Mutating a minibinder against a Bacteroidota GIN domain protein

The target is an auto-transporter adhesin head GIN domain-containing protein from Bacteroidota.

Target sequence: MTKTLLSIAFALFFFSASAQIQDQDLLKTDKHEIAIKPGKLVNIFNAKKGELVKLECVDGTTISFTVNMNVWNQELVRTLGGKLEGNKETFITLTQADLKQGIIYEGNIISHKSNIAFKIFTAKEGTVYLQKTTKDNILVTD

Starting binder sequence: MKEFLEKKFSKKMQRKLEKIFDEAKKIKNPELAKQRLLHLVSGELFYYGYDDPEELVKEVAEDFFK

Modelled complex:
């Protein structure tokens, strides 16, 4: 009887902690690099303008955005862009290039509310990362 | 700079687009050049709040890639 009650309480506590990880504010994280879950990027490029899309990271971080743009520039290069859910002044842009040796992703997350930004890039081994940086390192100098 | 770019973009943005074009021209792989161009252009258009970024990205890409 007593052992069963302790097990139930432990399980409930564990579920609560897991639920809170998924909705953290990306601009306030102390992490410098966050890996995107393998295989999750391909499907978001099928999203239509106005659709809410969720990008999942290995550490449980999720990035939700409403698509404002999905452009095919010929069959091999695509561009996706949108506004982050809950923060309409924060934008994500992503490009996909479908090369013979693999798919390369490049992108950014930038905001009017913060100098903190993220560069999105494909590492040599094929993993796609968000890398913390500053807005000045992303925007083109005039 | 093409006439359409002068009608759609501020002088500041035109100078940024020229730098972006110059950077993309240095990339020999055509798909990577397109990707870098579109990556940099879309970042600027979204940040500066241009209306209909989808149409503008298409027009800039057509101007660069013929």
């Amino acid at each position: 009887m007593t052992k069963t009650l302790l097990s139930i309480a432990f399980a409930l506590f564990f579920f609560s902690a897991s639920a809170q990880i998924q909705d953290q504010d990306l601009l306030k994280t102390d992490k410098h690099e966050i890996a995107i879950k393998p295989g999750k990027l391909v499907n978001i490029f099928n999203a239509k303008k106005g659709e809410l899309v969720k990008l999942e990271c290995v550490d449980g971080t999720t990035i939700s955005f409403t698509v404002n743009m999905n452009v095919w520039n010929q069959e091999l290069v695509r561009t996706l862009g949108g506004k982050l859910e809950g923060n309409k002044e924060t934008f994500i842009t992503l490009t996909q290039a479908d090369l013979k040796q693999g798919i390369i992703y490049e992108g950014n997350i930038i905001s009017h509310k913060s100098n903190i930004a993220f560069k999105i890039f494909t590492a040599k081994e094929g993993t796609v990362y968000l890398q913390k940086t500053t807005k000045d390192n992303i925007l083109v100098t005039d | 700079m093409k006439e359409f770019l002068e009608k759609k973009f501020s002088k500041k943005m035109q100078r940024k687009l020229e730098k972006i074009f110059d950077e993309a021209k240095k990339i020999k792989n055509p798909e990577l050049a397109k990707q870098r161009l579109l990556h940099l252009v879309s970042g600027e258009l979204f940040y500066y709040g241009y209306d209909d970024p989808e149409e503008l990205v298409k027009e800039v890409a057509e101007d660069f890639f013929k």

Every structure and effect on binding here is a computed estimate, not a measurement.

The first candidate carries F46R, in the binder's third helix, where the phenylalanine rests against target residues N68, M69, G81, G82, F91 and T93. I'd call F46R a predicted loser against the starting design. The arginine keeps M69 and G81 and hydrogen bonds to the G82 backbone, but leaves N68, F91 and T93. A long, charged side chain probably suits this uncharged patch poorly.

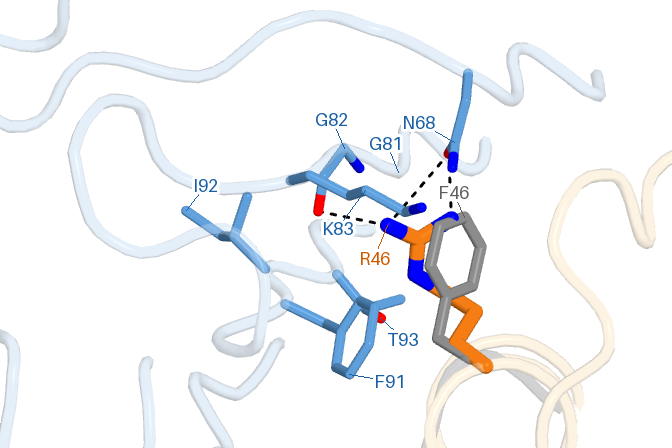
F46R near target residues N68, G82 and F91, with the old side chain gray, the new one orange and the target's residues blue. Each close-up shows one of several predicted models, with close polar atoms joined by dashes; the text goes by what most predictions agree on, which may be fewer bonds.

Q35Y changes a glutamine in the same helix that hydrogen bonds to the target's T95 side chain and the backbones of T95 and I104, while touching A97 and E106. Should the binder carry Q35Y, its predicted affinity will fall sharply. The tyrosine makes hydrogen bonds to E106 instead, and binder E31 loses touch with target V77 and L99. The ring seems unable to replace the amide's bonds, and may push its neighbors away.

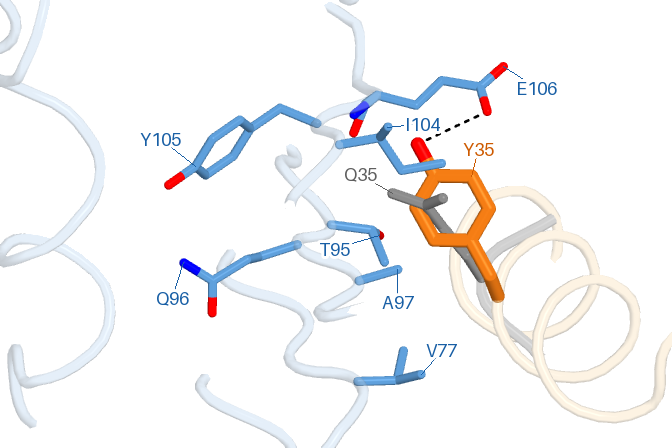
Q35Y with target residues T95, A97, I104 and E106.

F46N puts a small amide in place of the ring lying across the target's M69, G81, G82 and F91. As a result of F46N, predicted affinity is neither gained nor lost, so the starting design stays. The asparagine hydrogen bonds to target N68 and still touches M69 and F91, while binder D52 gains a salt bridge to target K49. These gains may offset the smaller surface, so an aromatic ring appears optional here.

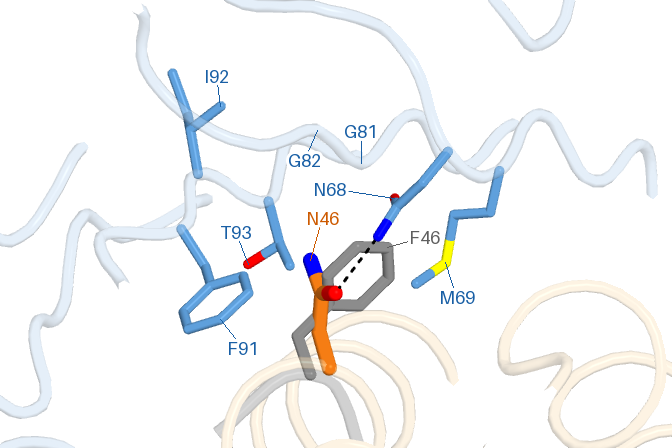
F46N with target residues N68, M69 and F91.

Q35V swaps the glutamine bonded to target T95 and I104 for a short, branched hydrophobic residue. The predicted effect of Q35V on binding, judged against the best design so far, is a large reduction. Valine touches only the target's A97 and E106. It has no polar group and little reach, which probably leaves the glutamine's space unfilled and its partners unsatisfied.

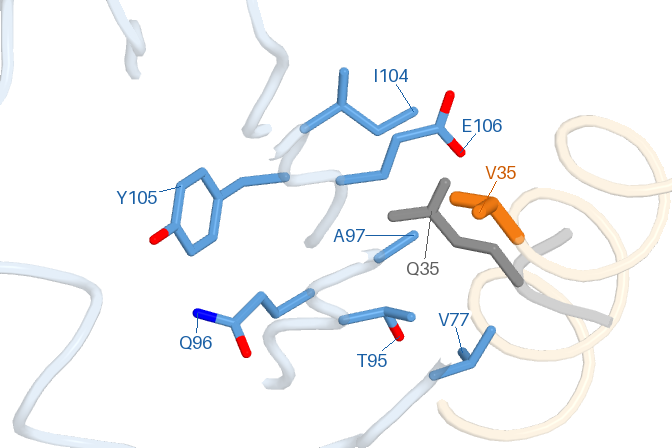
Q35V with target residues T95, A97, I104 and E106.

Q35R places a positive charge where the glutamine lies between the target's T95, I104 and E106. On the matter of Q35R, predicted binding suffers. The arginine lies along all of these and forms a salt bridge with E106, but the hydrogen bonds to T95 and I104 disappear. Pairing with a nearby charge apparently does not repay their loss.

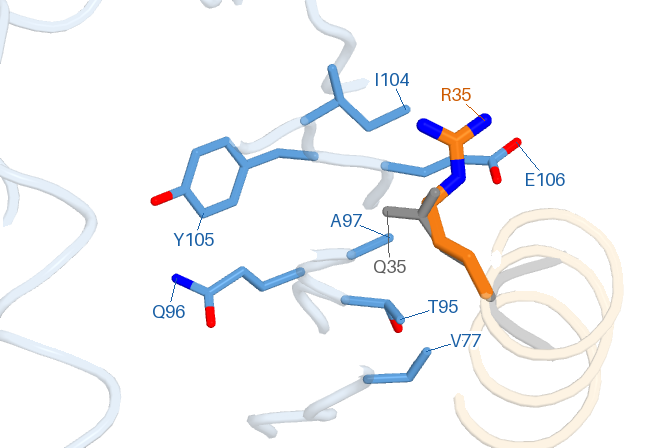
Q35R with target residues T95, I104 and E106.

G43A adds a methyl group in the third helix, where the glycine only grazes target T93, N108, I110 and L139. The modelled interaction between the target and the G43A variant benefits, and this becomes the best design so far. The alanine's contacts remain light, now including I138. Binder H39 gains target T93 and T95, and binder L32 gains I104, though a few contacts elsewhere fade. Alanine favors a helix more than glycine does, so it may steady this segment while filling a small gap.

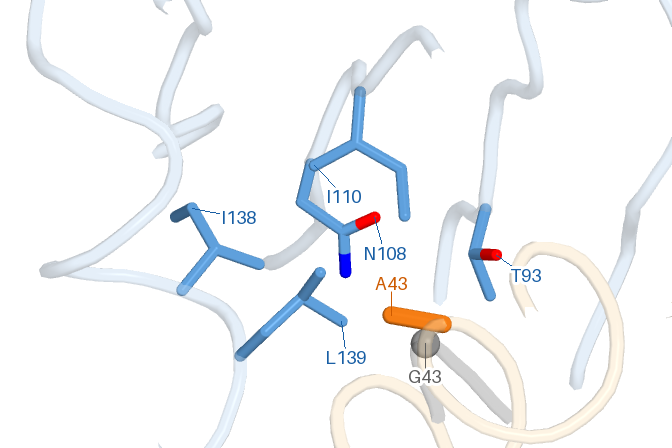
G43A with target residues T93, N108, I110, I138 and L139.

With G43A carried forward, Q35M replaces the glutamine that hydrogen bonds to target T95 and I104 with a flexible, nonpolar chain of similar length. I'd call Q35M a loser for predicted binding. Methionine covers the same target residues without the hydrogen bonds, and binder H39 loses its new contacts with T93 and T95. In this setting, a similar shape seems insufficient.

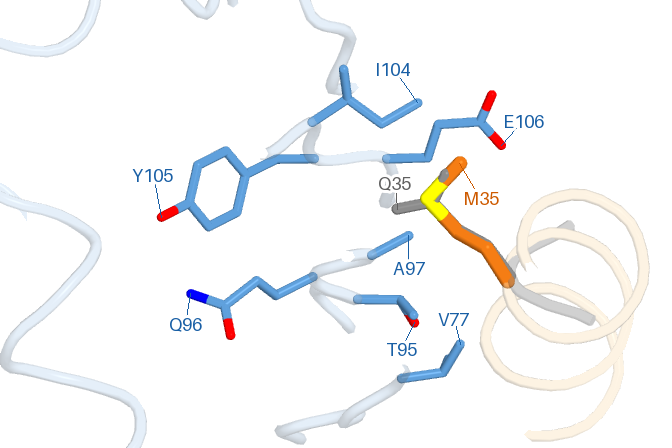
Q35M with target residues T95, A97, I104 and E106.

E31M, earlier in the third helix, changes a glutamate that leans on the target's hydrophobic L76, V77 and L99. Should the binder carry E31M, its affinity is expected to hold steady, and the mutation is not kept. Methionine touches the same residues. The contact probably depends on the carbon stretch that both side chains offer, with the charge mattering little.

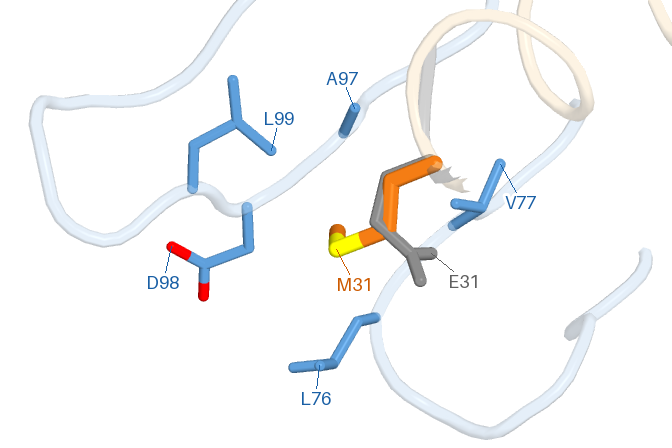
E31M with target residues L76, V77 and L99.

R15K, in the second helix, alters an arginine that forms a salt bridge with D142 at the end of the target chain. As a result of R15K, computed affinity is essentially unchanged, and the arginine stays. The lysine makes no lasting contact, but binder K16 takes up a salt bridge with D142. Neighboring positive residues can apparently cover for one another.

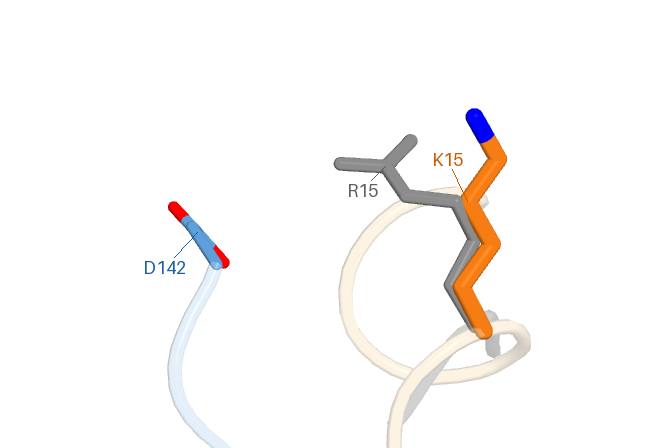
R15K with target residue D142.

P53D, in the fourth helix, replaces a proline that only brushes target M69. The effect of P53D on modelled binding is a reduction. The aspartate brushes M69 just as lightly, so the local contacts do not explain the result. Farther away, some contacts form, while binder E31, L32 and H39 lose target V77, I104 and T93 respectively. Proline's rigidity may help set the binder's shape.

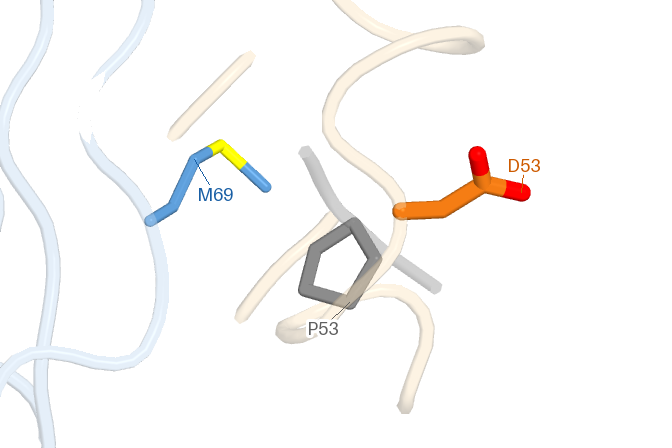
P53D with target residue M69.

K34W puts a large aromatic group in the third helix, where lysine touches target N73 and V77. On the matter of K34W, predicted binding is unaffected, and the lysine is retained. Tryptophan keeps both contacts and adds Q74. This position seems to have room for bulk without rewarding it.

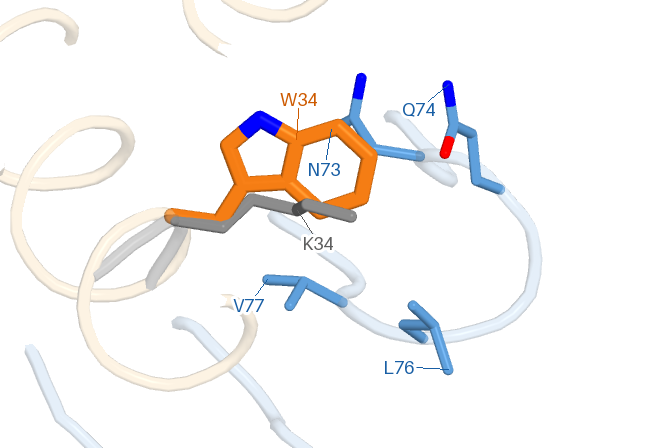
K34W with target residues N73, Q74 and V77.

E62R reverses the charge of a fourth-helix residue that has no lasting contact with the target. The predicted interaction between the target and the E62R variant is about the same, so the mutation is dropped. The arginine finds no partner either, as is plausible for a position away from the interface.

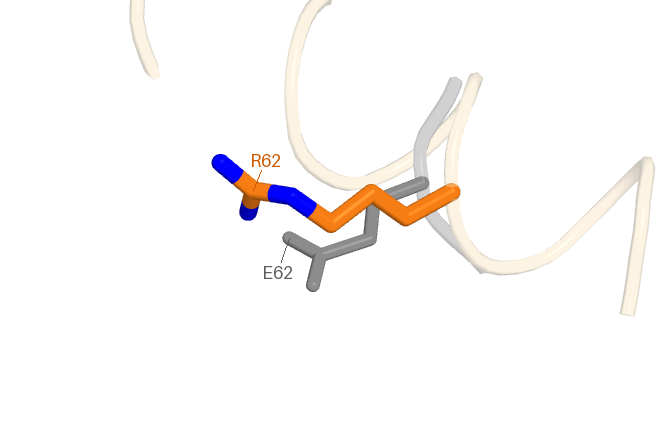
E62R, with no target residue close enough to be drawn.

K16W changes a second-helix lysine that rests against target V140 and hydrogen bonds to its backbone. I'd call K16W a loser for binding in this prediction. Tryptophan still touches V140 and hydrogen bonds to D142, but the bond to the V140 backbone is gone. A flexible, positive side chain probably suits the target's acidic tail better than a rigid ring does.

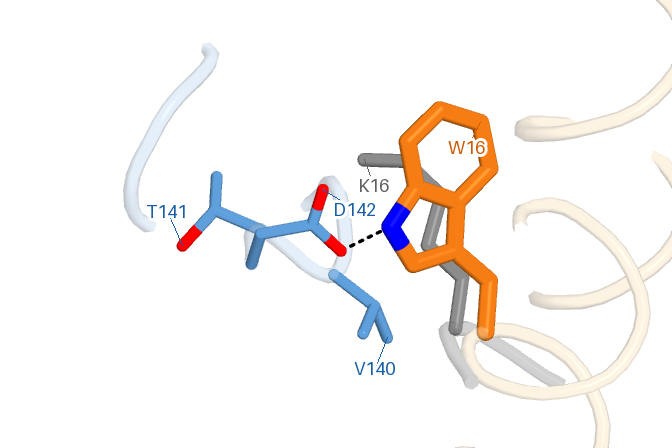
K16W with target residues V140, T141 and D142.

L38E introduces a negative charge in the third helix, where leucine touches the target's polar N73. Should the binder carry L38E, its predicted affinity will rise, making G43A/L38E the best design so far. The glutamate lies against target T79 and hydrogen bonds to it. Binder K34 also gains a salt bridge with target E75, and binder K19 bonds to the T141 backbone. The likely advantage is that a carboxylate can pair with the threonine hydroxyl, which leucine cannot do.

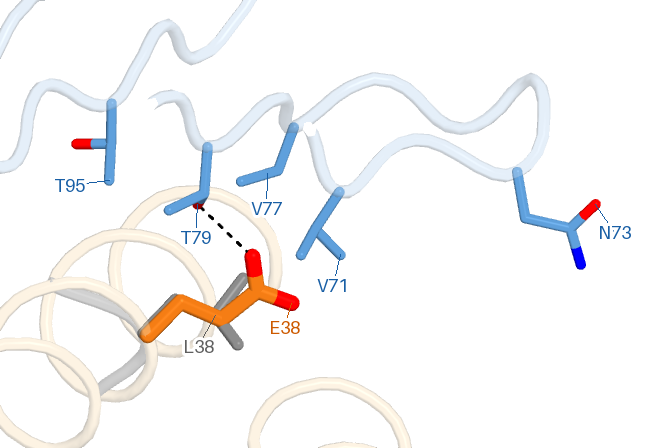
L38E with target residues N73, V77 and T79.

Q35M now goes into the G43A/L38E design, again replacing the glutamine bonded to target T95 and I104. As a result of Q35M, predicted affinity is neither gained nor lost, and the glutamine stays. Methionine makes no hydrogen bonds but lies along target T95, A97, I104, Y105 and E106, and this time binder H39 keeps its contacts. The bond from binder E38 may hold the helix well enough to make the amide less important. A mutation's cost can depend on the rest of the design.

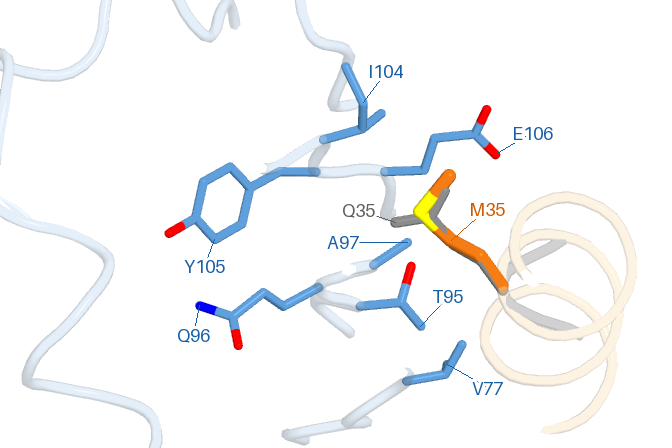
Q35M with target residues T95, I104, Y105 and E106.

V57Y enlarges a fourth-helix valine that sits against target M69 and V71. Judged against the best design so far, the predicted effect of V57Y on binding is a large reduction. Tyrosine keeps V71 but loses M69. Other contacts rearrange, with binder F46 leaving target G82 and binder K34 losing its salt bridge to E75. The ring is probably too large for this hydrophobic spot and shifts the binder.

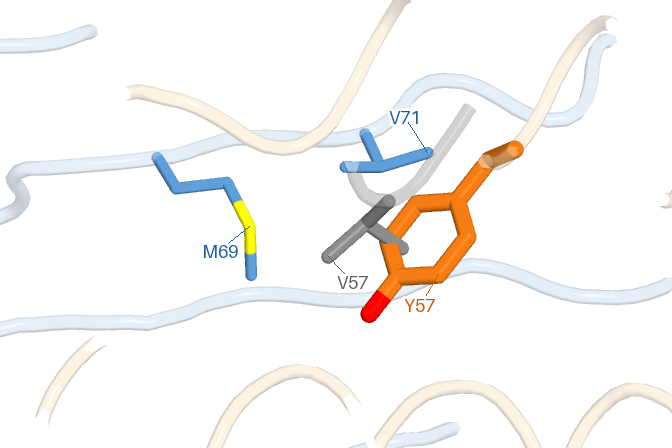
V57Y with target residues M69 and V71.

The best design overall is G43A/L38E. Its predicted binding is far better than that of the starting design, and its interface is modelled with confidence.

Final binder sequence: MKEFLEKKFSKKMQRKLEKIFDEAKKIKNPELAKQRLEHLVSAELFYYGYDDPEELVKEVAEDFFK

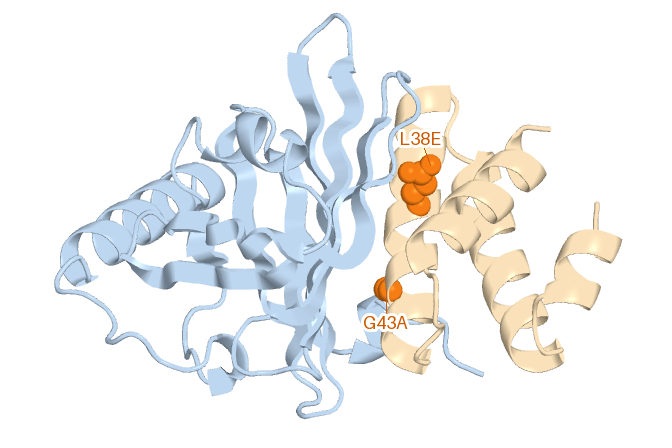
The final complex, with the target pale blue, the binder pale orange and the side chains changed by G43A/L38E as orange spheres.

The predictions favor a binder whose third helix meets the target's strands with well-placed polar groups. Glutamine is the safest choice at binder position 35, bonding to target T95 and I104. Tyrosine and valine are very costly there, arginine is also unfavorable, and methionine is tolerated only alongside L38E. Position 38 favors glutamate over leucine, reaching target T79, and position 43 favors alanine over glycine. Position 46 accepts phenylalanine or asparagine against target M69 and F91, but not arginine. Binder H39, E44, Y47 and E54 also make extensive modelled contacts, though no candidate tests them.

On the flanking helices, the predictions favor a compact valine at binder position 57 against target M69 and V71, proline over aspartate at 53, and lysine at 16 beside the target's tail. Large aromatic rings at 16 and 57 are best avoided. Positions 15, 31, 34 and 62 tolerate the substitutions tried, with no predicted gain.